# Tuning a minibinder against MoaD

The target is the bacterial molybdopterin synthase subunit MoaD.

Target sequence: MAVTVSIPTILRTHTSGEKSVPASGSTLQEVIDDLDGRYSGLKGRLVKDGVLHRFINVYVNDEDVRFSGGLGAALKDGDNVTILPAVAGGMR

Starting binder sequence: SRREQEIIYREGEIMLLESRIRGEPIEKAVEFLKVNISEELAEKMKKSYERASPDKLKAALKEAEAELAELRQ

Backbone model:
């Protein structure tokens, strides 16, 4: 499964500033593993103790992956995976 | 602090979930999320909750309320 992953600004140091990158996998877990193989350290920012960090939201297209199995969420060719920080940024 | 940032996020999440579940206007919650978190997150949550079943919205609300209560202890 070939998908496009949108990278939040705070993580772009891992992707050399790229906002959007291609990835492969049939589940969110596989996609994150694929990304980590190309962007060292990225998985550690997204996953802790086998689950997504509480400070990270992930959407497959427009669906929060919490509604579709978390790291086990199924992906299809052409899906858009959006990674967003889930903490207040206020005036900062 | 990170704890305060998490509280603000959960407050906005609950506002949006409650409005969706009750069939009330969502604009106040969406604006809160845009101002305090980000425009992109606010739009994604808005779209995701528009499509979620009532059971999923209620489960998400229950989880968000539990997380907020824990953060405030």
């Amino acid at each position: 499964m070939a998908v496009t992953v949108s990278i939040p600004t705070i993580l772009r140091t891992h992707t050399s500033g790229e906002k959007s990158v291609p990835a492969s996998g049939s589940t969110l877990q596989e996609v994150i593993d694929d990304l980590d193989g190309r962007y060292s350290g990225l998985k550690g920012r997204l996953v802790k103790d086998g689950v997504l960090h509480r400070f990270i939201n992930v959407y497959v297209n427009d669906e929060d992956v919490r509604f579709s199995g978390g790291l086990g969420a199924a992906l299809k060719d052409g899906d858009n995976v959006t990674i967003l920080p889930a903490v207040a940024g206020g005036m900062r | 602090s990170r704890r305060e940032q998490e509280i603000i996020y959960r407050e906005g999440e609950i506002m949006l979930l409650e409005s969706r579940i009750r069939g009330e206007p969502i604009e106040k919650a969406v604006e809160f999320l845009k101002v305090n978190i980000s425009e992109e997150l606010a739009e994604k949550m808005k779209k995701s909750y528009e499509r979620a079943s009532p059971d999923k919205l209620k489960a998400a609300l229950k989880e968000a309320e539990a997380e907020l209560a824990e953060l405030r202890q």

Every structure and binding effect described here is a computed prediction, and none has been measured.

## Contacts with the target's strands and tail

Q: For round 1, I need a binder at least as good as the starting design. Does K44H, in helix 3, clear that bar?

A: No, it is predicted to fall short. The binder's Lys44 lies against the target's Tyr59, Thr82 and Leu84, hydrogen bonds to the Asn61 backbone and forms a salt bridge with Asp62. Histidine keeps the packing, but loses the backbone bond and offers Asp62 only a hydrogen bond. Lysine's reach and charge probably both help here.

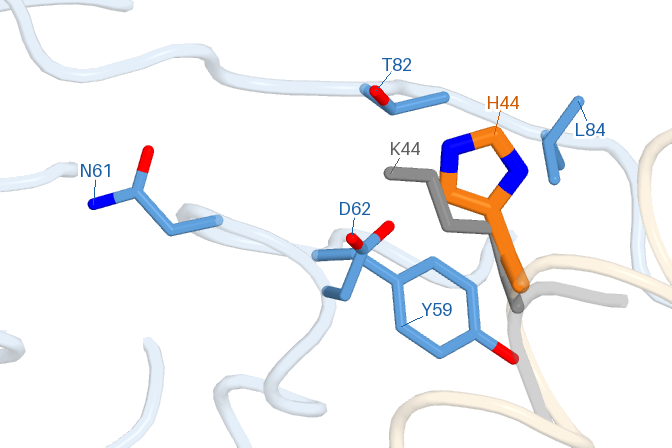
K44H, with the old side chain in gray, the new one in orange, and the target's Tyr59, Asn61, Asp62, Thr82 and Leu84 in blue. The close-ups each come from a single predicted structure, whose polar contacts are dashed; a bond that most other predictions lack is treated as absent in the text.

Q: In round 2, which direction does affinity move with I8V+I37A, in helices 1 and 2?

A: Downward, in the prediction. The binder's Ile8 touches Ala88 in the target's C-terminal tail, and its Ile37 touches both Val87 and Ala88. Smaller side chains may cover that stretch less well, but the variant cannot be placed reliably on the target, and neither mutation can be blamed individually.

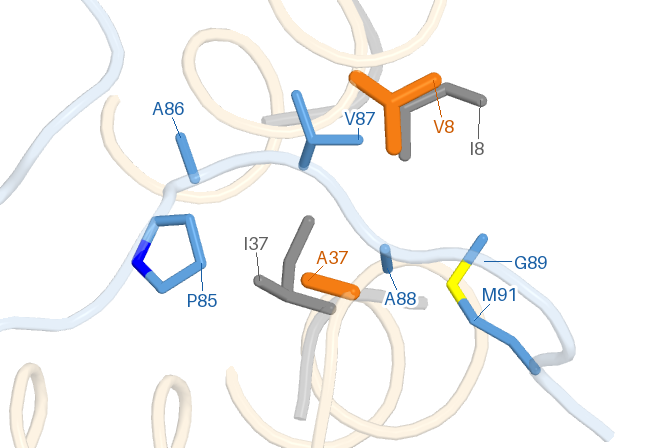
I8V+I37A beside the target's Ala86, Val87, Ala88 and Gly89.

Q: Suppose round 3 introduces Q5R into helix 1. What happens to binding?

A: Little change is predicted, so the starting design remains the running best. The binder's Gln5 rests against the target's Ala88 and shares a backbone-to-backbone hydrogen bond with it. Arginine preserves both and adds a side-chain bond to the same backbone, with no evident benefit.

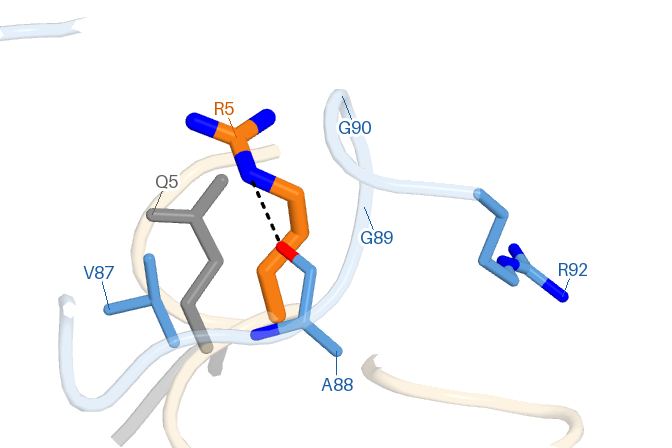
Q5R near the target's Val87, Ala88, Gly89 and Arg92.

## Helix 1 and the surrounding helices

Q: Does round 4's E6K, in helix 1, at least equal the running best?

A: Yes, it is predicted to surpass it, and E6K is carried forward. The binder's Glu6 forms a salt bridge with the target's Arg54 and touches Phe55. Lysine gives up the bridge but contacts both Phe55 and Val87. Its longer hydrocarbon stem may suit these nonpolar loop residues well enough to outweigh the lost charge pair.

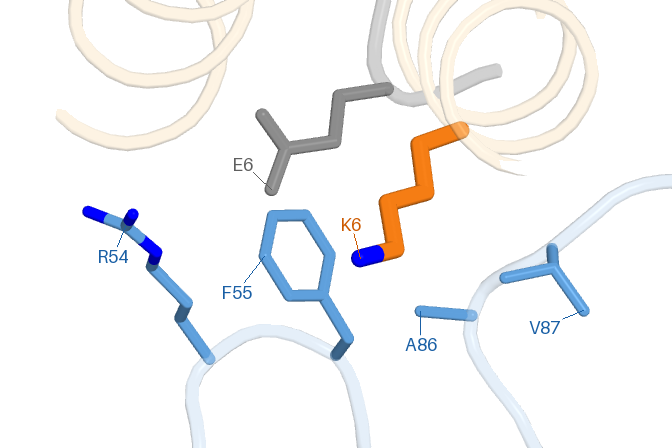
E6K among the target's Arg54, Phe55, Ala86 and Val87.

Q: Which way does affinity go with Y9S+K44Y in round 5?

A: Sharply downward, as modelled. In the running best, Tyr9 of helix 1 hydrogen bonds to the target's Asn57 and leans on Ala86 and Val87. Serine removes that ring, while tyrosine at binder position 44 removes the charge that pairs with the target's Asp62. Either could be responsible, and no dependable bound structure emerges.

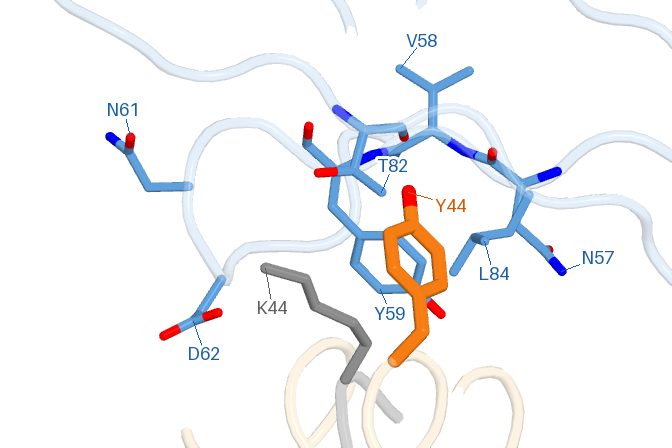
K44Y, overlaid on the earlier design's pose, with the target's Tyr59, Asn61, Asp62, Thr82 and Leu84.

Q: Suppose helix 1 receives I8M+R10A in round 6. How does binding respond?

A: It is expected to stay about level, and the pair is not kept. The binder loses Ile8's contact with the target's Ala88 and Arg10's hydrogen bond to the target's Arg54 backbone, and neither replacement finds a lasting partner. Neighbors adjust, with the binder's Tyr9 trading the target's Val87 for Phe55. Neither original side chain appears essential.

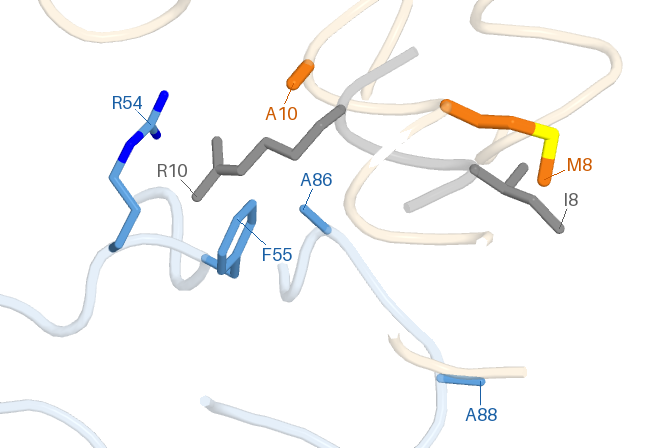
I8M+R10A with the target's Arg54, Phe55, Ala86 and Ala88.

Q: Round 7 brings P54I, in helix 4. Does it measure up to the running best?

A: Yes, its predicted binding is better, and the running best becomes E6K+P54I. Neither proline nor isoleucine at this binder position keeps contact with the target, so contacts do not explain the gain. An effect on the shape of helix 4 is possible, but that is a guess.

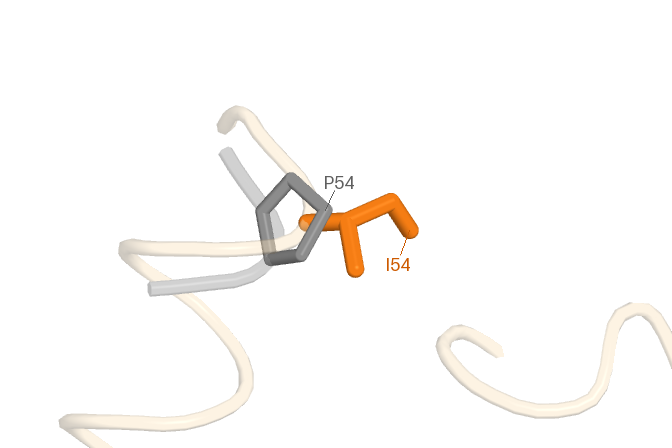
P54I in the binder, with no target residue close enough to be drawn.

## Around the target's Phe67, Phe55 and Asp62

Q: Where does affinity head with Q5E+K56F in round 8?

A: Downward, by prediction. Glutamate at binder position 5 keeps glutamine's contacts with the target's Ala88. In helix 4, the binder's Lys56 lies against the target's Phe67 and hydrogen bonds to its backbone, whereas phenylalanine keeps only the packing. The binder's Ala60 also loses touch with that ring. This casts suspicion on K56F, though the round cannot separate the mutations.

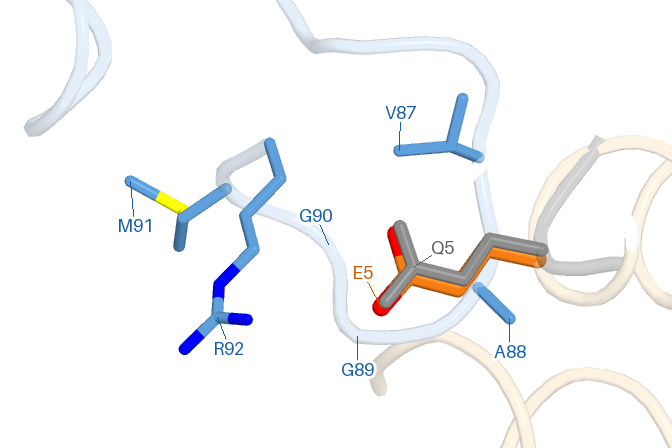
Q5E beside the target's Val87, Ala88, Gly89 and Arg92.

Q: If round 9 puts K6Y into the binder, what happens to binding?

A: It is predicted to weaken. Tyrosine retains lysine's contacts with the target's Phe55 and Val87 and adds Arg54. Some neighbors gain contacts too, but the binder's Tyr9 leaves the target's Val87, its Arg10 releases the Arg54 backbone, and its Leu41 leaves Tyr59. The bulky ring may fit only at the expense of more useful interactions.

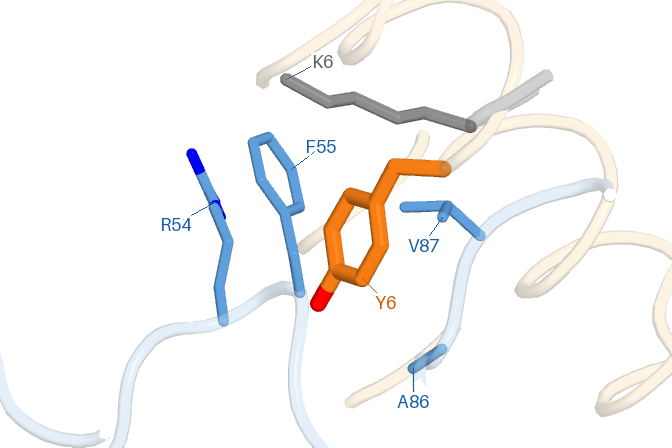
K6Y with the target's Arg54, Phe55, Ala86 and Val87.

Q: Is the K44G variant of round 10 at least as good as the running best?

A: No, it is computed to fall far short, with no trustworthy placement on the target. Glycine removes the whole side chain that meets the target's Tyr59, Thr82, Asn61 and Asp62. It also tends to destabilize helices, so the damage may extend to the binder's helix 3.

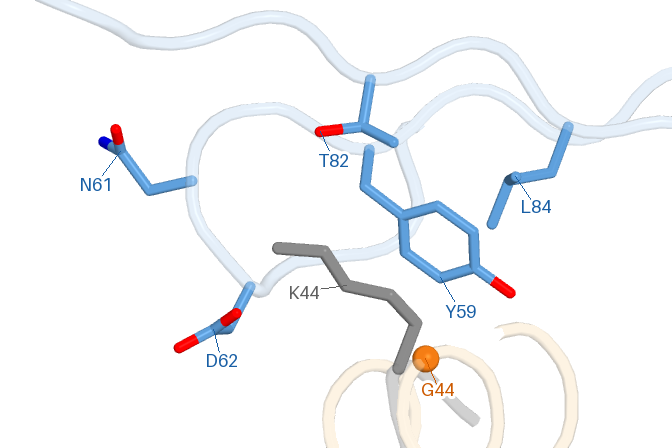
K44G, overlaid on the earlier design's pose, near the target's Tyr59, Asn61, Asp62 and Thr82.

Q: In which direction does F32Q+K44Y take affinity in round 11?

A: Far downward in the prediction, and the bound arrangement is uncertain. The binder's Phe32, in helix 2, has no persistent target contact, though it could support the fold. K44Y is not isolated here, but every variant lacking Lys44 has fared worse, which suggests that a neutral ring cannot replace its pairing with the target's Asp62.

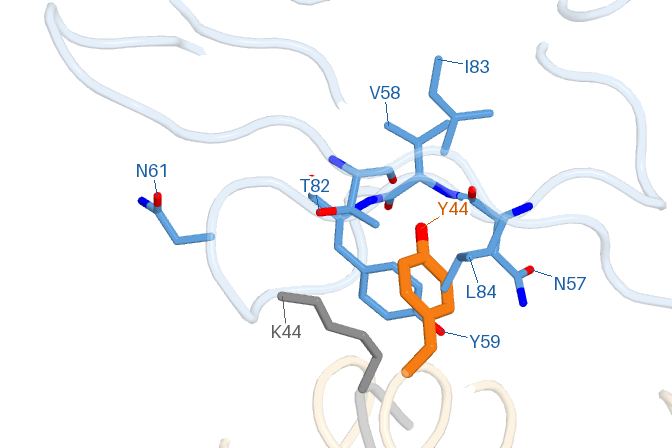
K44Y, laid onto the earlier design's pose, among the target's Tyr59, Asn61, Thr82 and Leu84.

Q: Suppose R10L+K56A is introduced in round 12. What becomes of binding?

A: It is expected to improve, and both mutations join E6K+P54I in the running best. Leucine at binder position 10 swaps arginine's bond to the target's Arg54 backbone for packing against Phe55. Alanine at position 56 still touches the target's Phe67, without lysine's hydrogen bond.

Nearby, the binder's Tyr9 also reaches the target's Phe55 and its Glu13 gains a salt bridge with Arg54, while its Gln5 and Ile8 let go of Ala88. Better nonpolar cover for Phe55 and less positive charge near the target's arginines are plausible reasons, but the credit belongs to the pair.

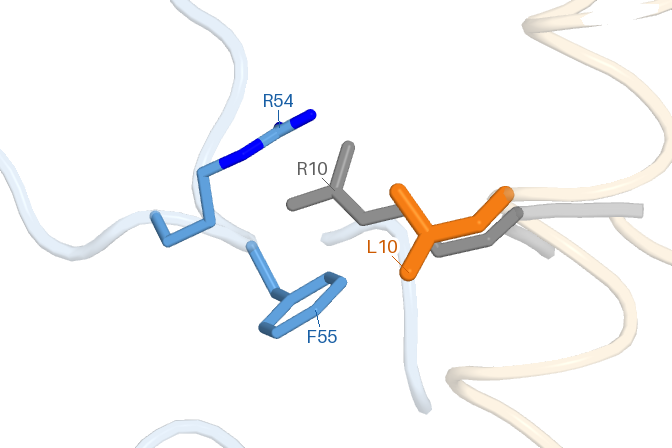
R10L next to the target's Arg54 and Phe55.

Q: Round 13 makes A52M, in the loop between helices 3 and 4. Does it clear the bar set by the running best?

A: No, it is predicted to miss by a wide margin. The binder's Ala52 sits against the target's Phe67, and with methionine no convincing complex is found. The likeliest reading is that this spot has room for a methyl group but not a long side chain.

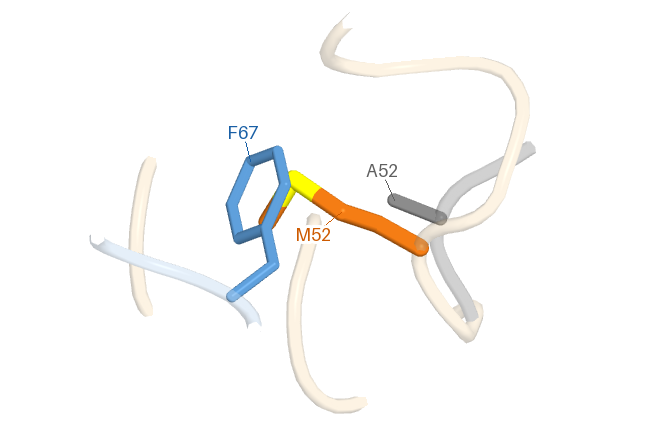
A52M, superimposed on the earlier design's pose, beside the target's Phe67.

## Facing the target's Asn57, Val87 and Leu84

Q: Which way does affinity move with K6M+Y9F in round 14?

A: Downward, as computed. Methionine at binder position 6 keeps the target's Phe55 but loses Val87. Phenylalanine at position 9 still meets the target's Phe55 and Ala86, but lacks the hydroxyl that bonds to Asn57. Either loss, or both, could account for the decline.

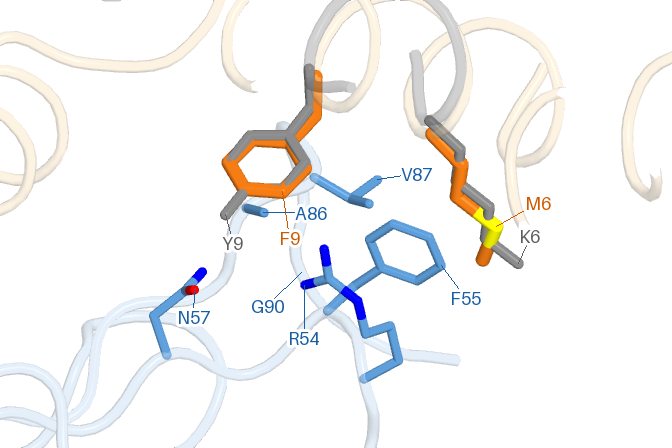
K6M+Y9F with the target's Phe55, Asn57, Ala86 and Val87.

Q: Suppose round 15 introduces Q5E alone. What happens to binding?

A: Hardly any change is predicted, and the running best keeps Gln5. Both glutamine and glutamate touch the target's Val87. This points further toward K56F as the problem in round 8, although the surrounding binder has changed since then.

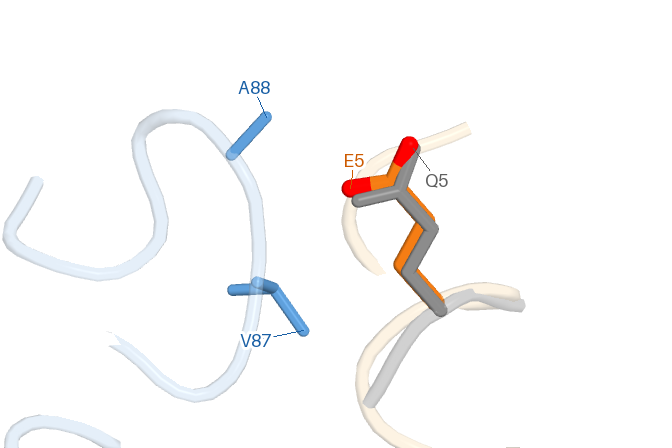
Q5E alongside the target's Val87 and Ala88.

Q: Can Y9Q, in round 16, match the running best?

A: No, its predicted binding is far weaker. Glutamine preserves the hydrogen bond to the target's Asn57 but loses tyrosine's packing against Phe55 and Ala86. The binder shifts, and despite new contacts elsewhere, its Leu10 parts from the target's Phe55 and its Glu13 from Arg54. The hydrogen bond apparently cannot seat helix 1 without the ring.

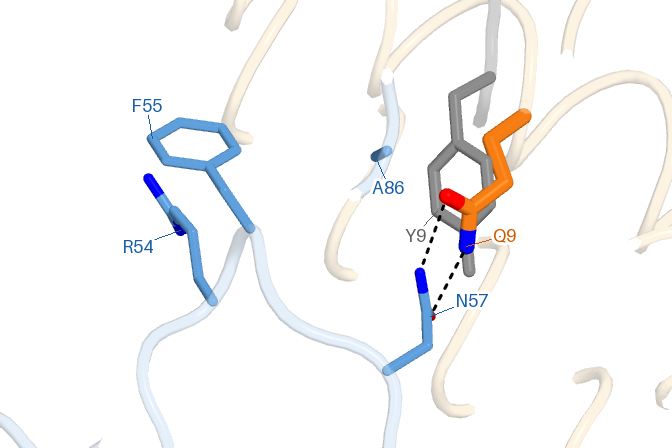
Y9Q among the target's Arg54, Phe55, Asn57 and Ala86.

Q: In round 17, which direction does affinity move with E40W, in helix 3?

A: Downward, in the model. The binder's Glu40 touches the target's Leu84, and tryptophan extends that contact to Thr82. Next door, however, the binder's Leu41 loses the target's Asn57 and Tyr59. The large ring may keep helix 3 from settling against the strands.

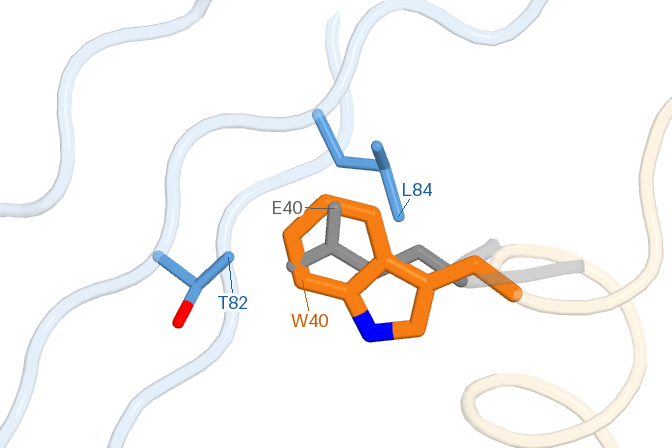
E40W beside the target's Thr82 and Leu84.

## The interface as a whole

The best design overall is E6K+R10L+P54I+K56A, from round 12. It is predicted to bind far better than the start, with a confidently modelled interface.

Final sequence: SRREQKIIYLEGEIMLLESRIRGEPIEKAVEFLKVNISEELAEKMKKSYERASIDALKAALKEAEAELAELRQ

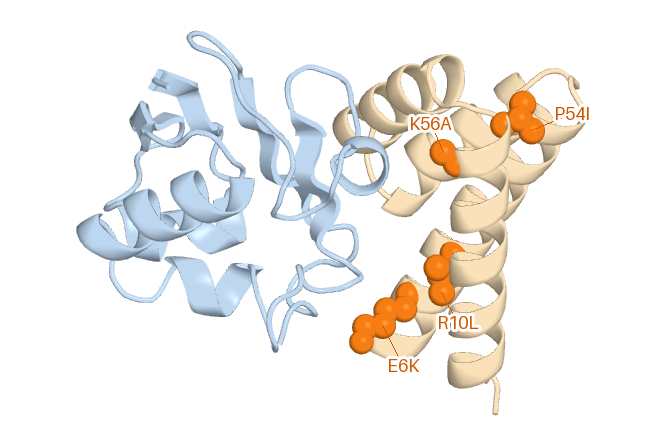
The final complex, with the target in pale blue, the binder in pale orange and the side chains that differ from the start as orange spheres.

Across the target's strands, the predictions favor a long, positive side chain at binder position 44, where lysine spans the target's Tyr59, Thr82 and Leu84 and reaches Asn61 and Asp62. The binder's Leu41 supplies nonpolar packing alongside it.

Around the target's Phe55, they favor tyrosine at binder position 9, whose ring seems crucial and whose hydroxyl may help. The binder's Lys6 and Leu10 add aliphatic cover, and its acidic Glu13 pairs with the target's Arg54 and Arg66. Beside the target's Phe67, they favor small residues: alanine at binder position 52 and, less certainly, 56. Binder position 5 tolerates either charge, while isoleucine at 54 helps for reasons the contacts leave open.

The predictions argue against replacing the binder's Lys44, removing its Tyr9 ring or shrinking its Ile8 and Ile37 together. They also disfavor large rings at binder positions 6 and 40, even when these touch more of the target, and a long side chain at 52.